# Minibinder substitutions against an Acinetobacter helix-turn-helix protein

The target was a helix-turn-helix domain-containing protein from Acinetobacter.

Target sequence: MTIKKWIPPTAQEIKQLREVTGFTQAKTAHLCRIGLKTYQKWEQGDASPSQSAWTIYTFELRAQKIGFQSLDNLMDFLEQKHST

Starting binder sequence: SDNLTDEQVSIRAFLLGVAARFSVQQARKKGESKETIIAVAEMFMKKLLNAADELAKSPSPARQEDAAWLYMVASNLDSQKQALEAELKKENGQ

Predicted complex (target, then binder):
């Protein structure tokens, strides 16, 4: 079993992904759990995403793909299902 | 049957990632010891890597993408584990 080294997405990839989602930069920064200015540096190519920020963003996007508004919304649903 | 669609496989992979992250977060929130949190992270890292290795055997682009994502989640847990191990070394002083 091999764990790959973190290779952050490029500024172009980051911007293109957000454009596909239709989210504002502010909403995207919120999903990544970072400040708006930090996120803007990612899109400008002035900084690269940390592994943790990008990882949580991919969780958020996958939650939305299956019909939940957020990862927290999905988790609330799963906890309620297990309680019944 | 055992023949799941690519969508069903992707949902299962995603839910495994969610279970892994949630379990580590809950152990932290409950105030479990660093040793316990490390053990939870290690257990899920093994599950994630095994699932990713199996998905990676398929030439399907969807399964390759899911495998890559599971590897990324495992890598994040490994980073959290290593940080906790470093904290324990400092606390033990020896």
């Amino acid at each position: 079993m091999t764990i790959k080294k973190w290779i952050p997405p490029t500024a172009q990839e980051i911007k293109q992904l957000r454009e596909v989602t239709g989210f504002t930069q502010a909403k995207t920064a919120h999903l990544c759990r970072i400040g708006l200015k930090t996120y803007q540096k990612w899109e400008q190519g002035d900084a690269s995403p940390s592994q943790s920020a990008w990882t949580i963003y991919t969780f958020e996007l996958r939650a939305q793909k299956i019909g939940f508004q957020s990862l927290d919304n999905l988790m609330d649903f799963l906890e309620q299902k297990h309680s019944t | 049957s055992d023949n799941l669609t690519d969508e069903q496989v992707s949902i299962r992979a995603f839910l495994l990632g969610v279970a892994a992250r949630f379990s580590v977060q809950q152990a932290r929130k409950k105030g479990e010891s660093k040793e316990t949190i490390i053990a939870v992270a290690e257990m899920f890292m093994k599950k994630l890597l095994n699932a990713a290795d199996e998905l990676a055997k398929s030439p399907s682009p969807a399964r390759q993408e899911d495998a890559a994502w599971l590897y990324m989640v495992a890598s994040n847990l490994d980073s959290q584990k290593q940080a906790l191990e470093a904290e324990l070394k400092k606390e033990n002083g020896q």

All structures, and all verdicts on whether binding rose, fell or held, were computed rather than measured.

## Round 1: I11->T

If tested, I11->T was expected to come out far behind the parent sequence (the best design so far, here the starting one). In the binder's first helix, I11 only grazed target I66, and threonine did the same. Threonine is more polar and less suited to helices, but the contacts did not explain so large a drop.

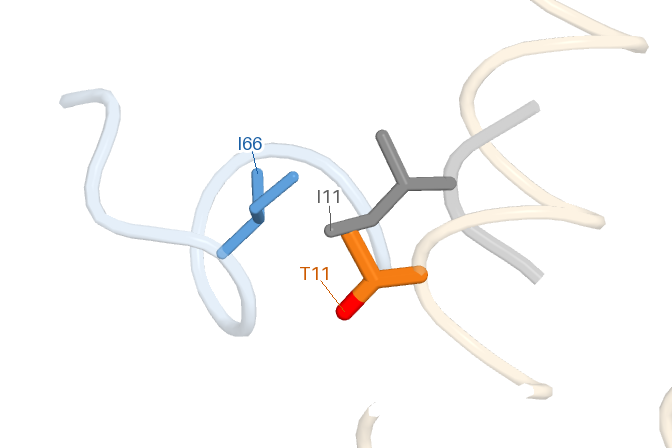
Binder I11->T beside target I66, with the old side chain in gray, the new one in orange and target residues in blue. Throughout, dashed lines are the polar contacts of just the one model drawn; the text goes by what most predictions agree on, which may be fewer bonds.

## Round 2: I11->V + F14->Y

Swapped into the parent sequence, I11->V + F14->Y severely impaired predicted binding. F14, also in helix 1, had nestled against target F59, R62, A63, I66 and L74, whereas the variant could not be placed reliably. A hydroxyl may have been unwelcome in that largely nonpolar patch, although the shorter side chain at binder position 11 could also have been responsible.

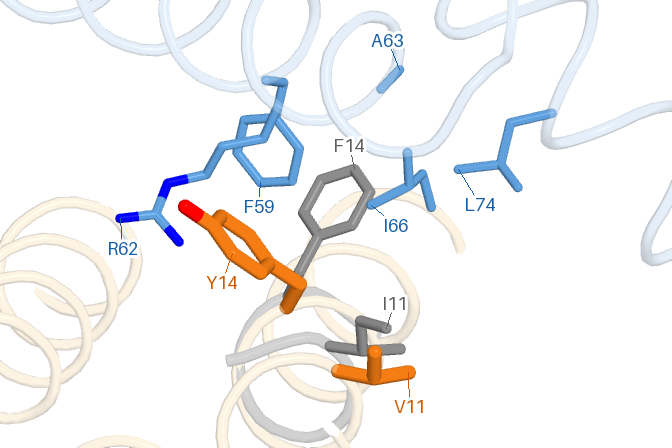
I11->V + F14->Y, overlaid on the parent's pose, with target F59, R62, A63, I66 and L74.

## Round 3: F14->L

The F14->L variant was predicted to be a much weaker binder than the parent sequence. Leucine still reached target R62, I66 and L74 but lost F59 and A63, while binder L15 picked up target L78. A greasy side chain alone was apparently insufficient, and the patch seemed to need the breadth of the phenyl ring.

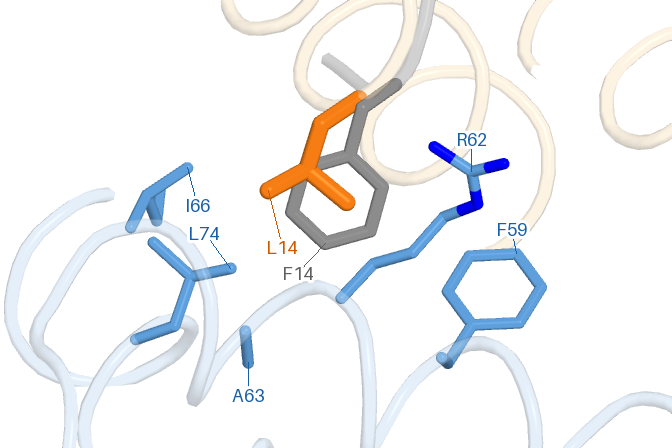
F14->L with target F59, R62, A63, I66 and L74.

## Round 4: D78->W + S79->Y

D78->W + S79->Y was expected to fall far short of the parent sequence. In binder helix 3, D78 had rested on target I3 and S79 had hydrogen-bonded to target Q51. The variant had no dependable binding mode. Large rings may have crowded a region that accommodated small polar residues, but neither substitution could be singled out.

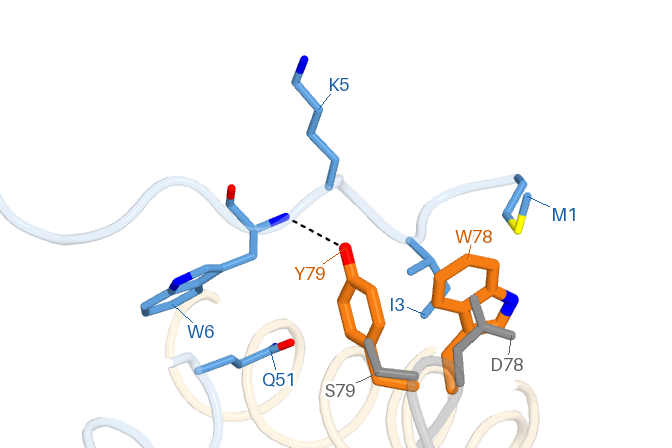
D78->W + S79->Y with target M1, I3, K5, W6 and Q51.

## Round 5: V18->T + D78->N

Introducing V18->T + D78->N sharply reduced modelled binding. Binder V18, in helix 1, had lain against target F59 and L74, and D78 against target I3, but the variant's position on the target was uncertain. Threonine keeps valine's shape while replacing a methyl with a hydroxyl, plausibly a poor trade beside hydrophobic residues. This round could not separate that effect from the loss of charge at binder position 78.

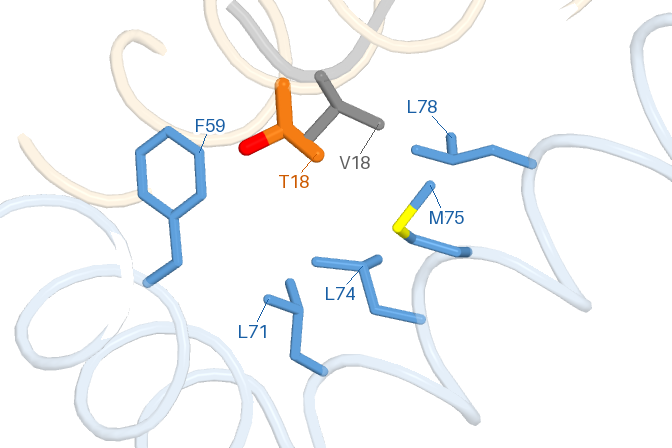
V18->T with target F59, L71, L74, M75 and L78.

## Round 6: G17->I + K46->M

The G17->I + K46->M variant was a far weaker binder than the parent sequence in the predictions. G17 in binder helix 1 had only brushed target F59, as K46 in helix 2 had brushed target M1. No trustworthy complex emerged. A branched side chain may not have fitted where glycine had sat, though the methionine's role remained unknown.

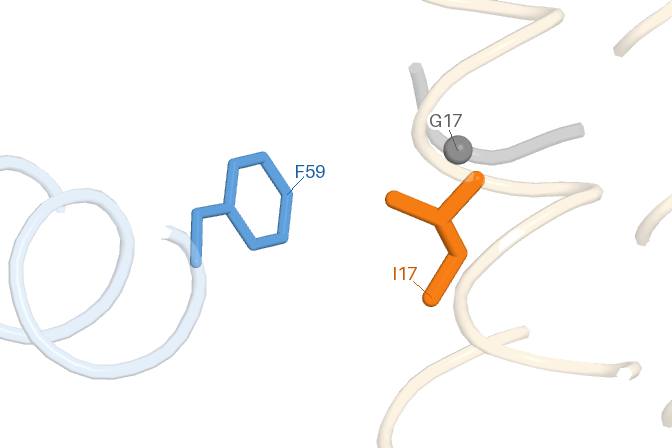
G17->I beside target F59.

## Round 7: V73->M + S75->R

If tested, V73->M + S75->R was expected to trail the parent sequence. Both sites lay in binder helix 3. Methionine kept valine's contact with target F59. Arginine leaned on target I3 and Q51 but gave up serine's hydrogen bond to Q51, and the bond from binder S79 to Q51 disappeared too. The added packing probably did not make up for those polar interactions.

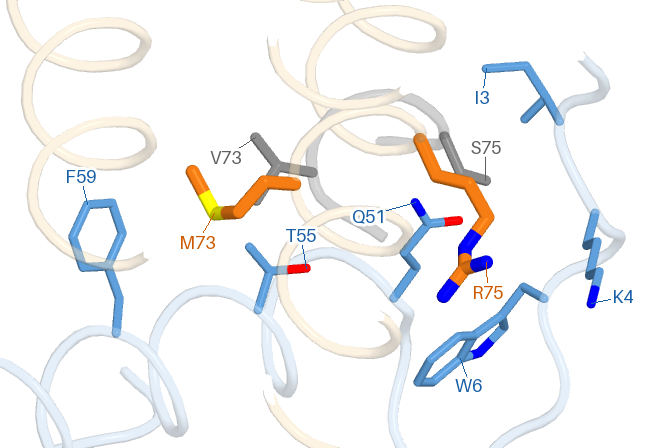
V73->M + S75->R with target I3, Q51, T55 and F59.

## Round 8: E65->K

Placed in the parent sequence, E65->K greatly impaired predicted binding. E65, in binder helix 3, had made only glancing contact with target R62, and the lysine variant could not be positioned with confidence. A positive charge near that arginine may have been repelled, which could matter even with little direct contact.

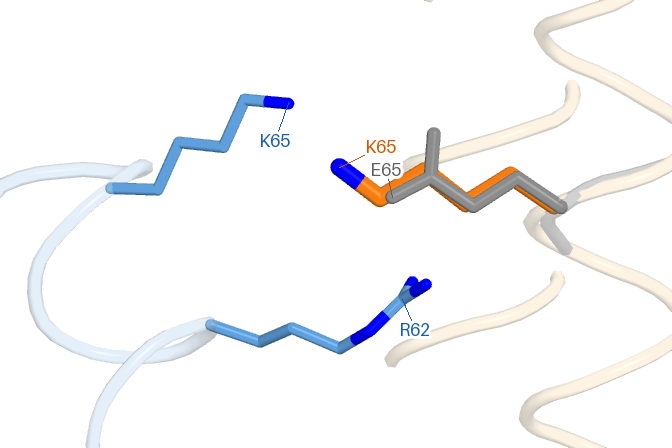
E65->K, overlaid on the parent's pose, with target R62 and K65.

## Round 9: A41->L

The A41->L variant was predicted to be a stronger binder than the parent sequence, and it became the new parent. Neither residue at this helix 2 position touched the target consistently, so the contacts offered no explanation. Leucine may have improved packing within the binder itself.

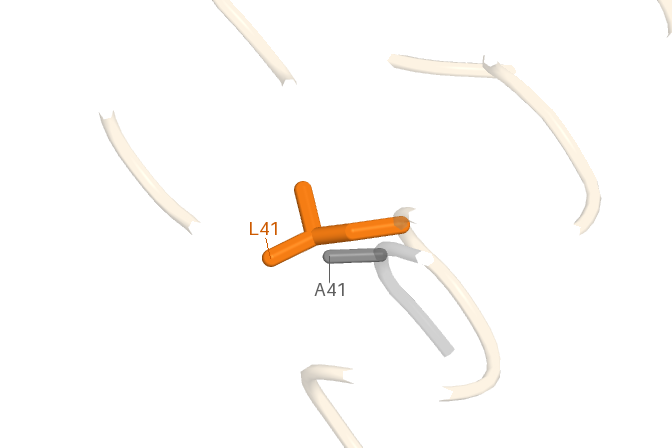
A41->L, with no target residue close enough to be drawn.

## Round 10: R21->Y + E65->Q

R21->Y + E65->Q was expected to come out ahead of the parent sequence, and both substitutions were carried forward. R21, in binder helix 1, had lain across target F59, L71 and M75, while tyrosine settled on F59. Q65 skimmed target R62 as glutamate had, suggesting that a negative charge was dispensable there.

Binder N76 gained a hydrogen bond to target T55, binder F22 traded target L78 and E79 for L71, and binder V18 lost target L74. An aromatic ring may have suited F59 better than arginine did, but this round could not divide the credit.

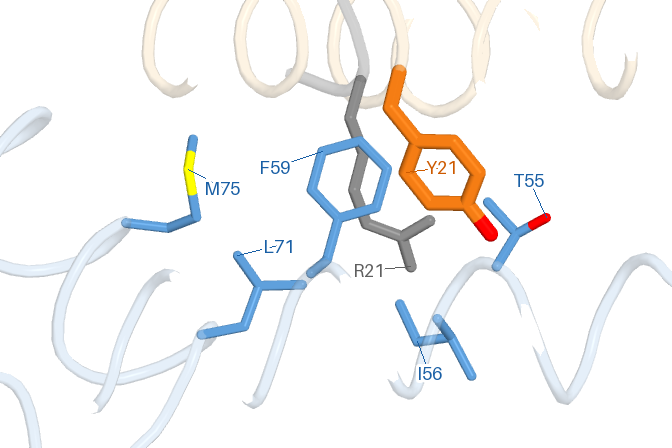
R21->Y with target T55, I56, F59, L71 and M75.

## Round 11: D66->S

Swapped into the parent sequence, D66->S weakened computed binding. D66, in binder helix 3, had formed a salt bridge with target R62, which the short, neutral serine hardly reached. Binder N76 also lost its hydrogen bond to target T55, although binder M72 gained contact with target W6. The missing charge pair was the likeliest cause.

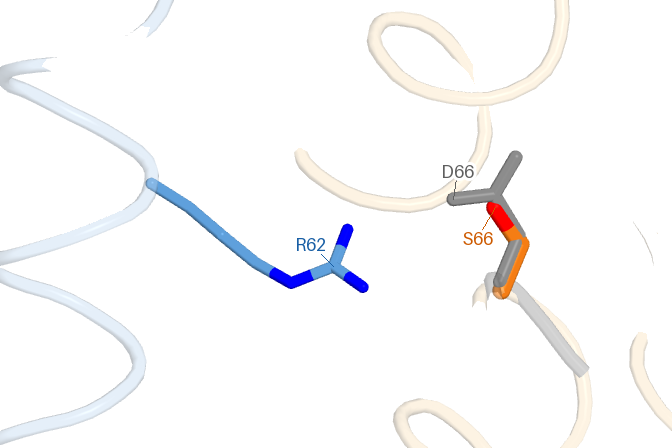
D66->S beside target R62.

## Round 12: Q64->K + D78->N

The Q64->K + D78->N variant was predicted to bind about as well as the parent sequence, and it was not adopted. Position 64, in binder helix 3, had no persistent target contact with either residue, and N78 rested on target I3 as aspartate had. That contact apparently needed no charge. This made V18->T the stronger suspect in round 5, although the parent had since changed.

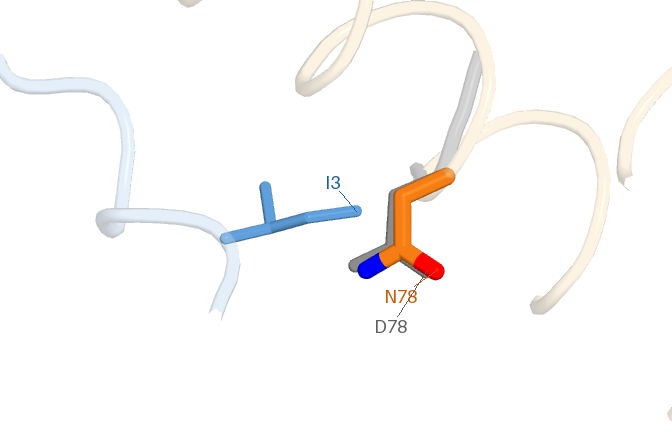
D78->N beside target I3.

## Round 13: Q25->R + L49->N

If tested, Q25->R + L49->N was expected to outperform the parent sequence, so it became the new parent. Q25, in binder helix 1, had made no lasting contact, whereas arginine formed a salt bridge with target D72 and lay against M75. In binder helix 2, N49 kept leucine's contact with target M1 but lost I3.

Along helix 1, binder S10 gained a hydrogen bond to target R62, Y21 reached target L71, and I11 lost target I66. Binder V18 shifted from target F59 and M75 to L74. The new salt bridge was a plausible source of the gain, but neither substitution was tried alone.

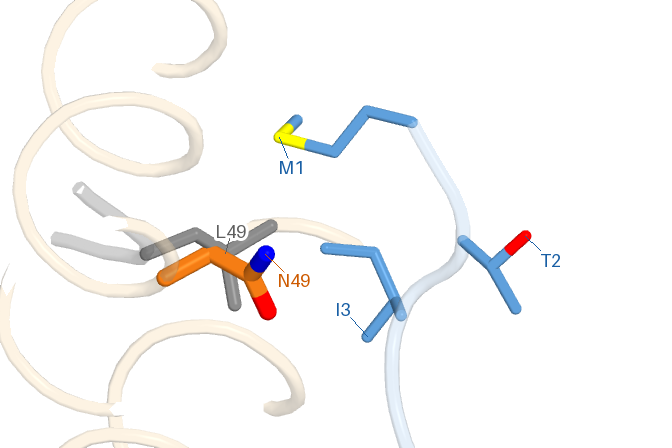
L49->N with target M1, T2 and I3.

## Round 14: Y21->R

Restoring arginine with Y21->R impaired predicted binding relative to the parent sequence. Binder Y21 had by then spread over target I56, F59, L71 and M75. Arginine kept all of these except I56, and binder V18 regained target F59. This single substitution supported tyrosine's contribution in round 10, probably because a ring suited the hydrophobic surface better than a flexible, charged chain.

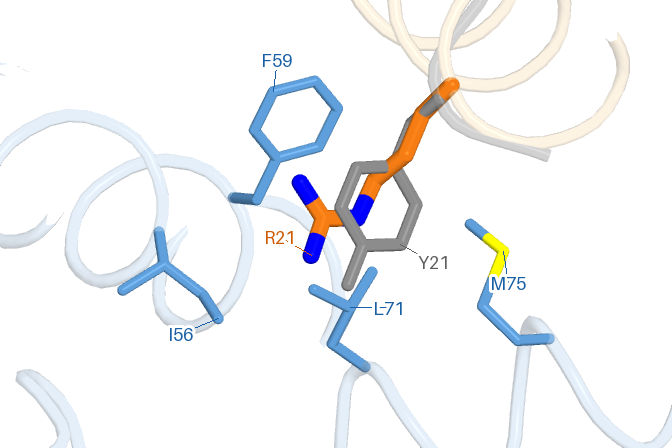
Y21->R with target I56, F59, L71 and M75.

## Round 15: S75->H + N76->L

The S75->H + N76->L variant was modelled as a much weaker binder than the parent sequence. In binder helix 3, histidine preserved serine's hydrogen bond to target Q51 and packed against it, while leucine kept asparagine's contact with target T55 and added S52. Binder M45 lost target I3. These modest changes did not account for the drop, though extra bulk or leucine's lack of polarity may have fitted poorly.

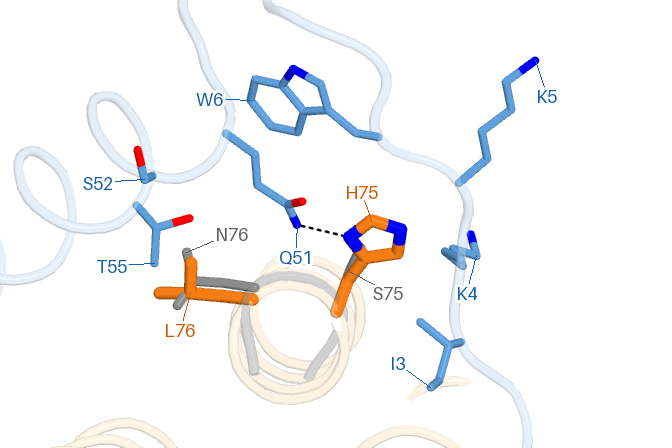
S75->H + N76->L with target I3, Q51, S52 and T55.

## Round 16: Y21->F + V73->I

Y21->F + V73->I was expected to come out behind the parent sequence. Phenylalanine touched target T55 and F59 but lost tyrosine's reach to I56, L71 and M75, while isoleucine stayed on F59 as valine had. Binder V18 gained target F59, but binder S10 lost its hydrogen bond to target R62 and binder R25 left target M75. Tyrosine's hydroxyl may have helped seat the ring, or the larger isoleucine may have displaced it.

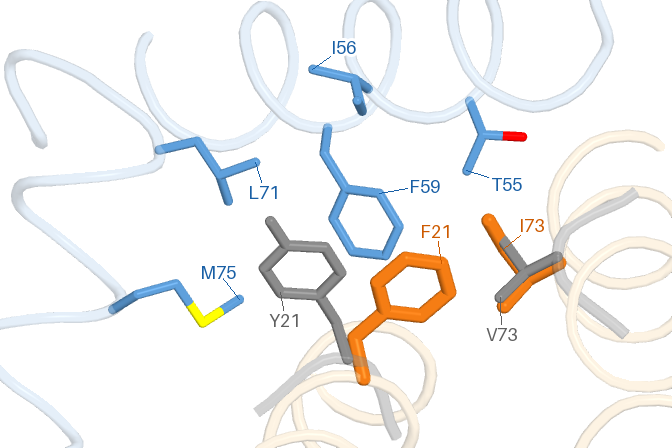
Y21->F + V73->I with target T55, I56, F59, L71 and M75.

## Final design

The best design came from round 13 and carried R21->Y + Q25->R + A41->L + L49->N + E65->Q. It was predicted to bind far better than the starting design, with a confidently modelled interface.

Final binder sequence: SDNLTDEQVSIRAFLLGVAAYFSVRQARKKGESKETIIAVLEMFMKKLNNAADELAKSPSPARQQDAAWLYMVASNLDSQKQALEAELKKENGQ

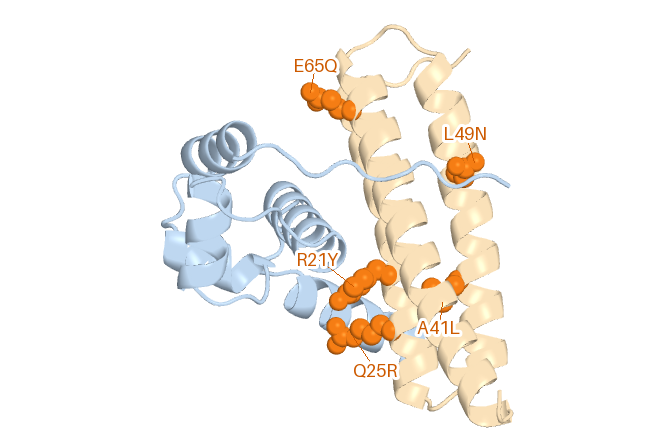
The final complex, with the target in pale blue, the binder in pale orange and side chains that differ from the start as orange spheres.

## What the predictions favored

The predictions favored hydrophobic coverage of the target surface around F59. Binder F14 outperformed leucine and Y21 outperformed arginine, supporting aromatic rings at both sites. Binder V18, F22, W69 and V73 supplied further packing, with W69 also hydrogen-bonding to target T58. Away from the target, leucine was preferred to alanine at binder position 41.

Complementary charges bordered this surface. Binder D66 paired with target R62, R25 with target D72, and K29 with target E79, though only D66 was tested alone. Small polar residues appeared to suit helix 3, where binder S75 and S79 bonded to target Q51, N76 met target T55, and either aspartate or asparagine could rest on target I3 from position 78.

The predictions argued against threonine at binder position 11, lysine at 65 and loss of the acid at 66. With less certainty, because these substitutions came in pairs, they also disfavored a hydroxyl at binder position 14 or 18, phenylalanine at 21, and added bulk at 17, 73, 75, 78 or 79.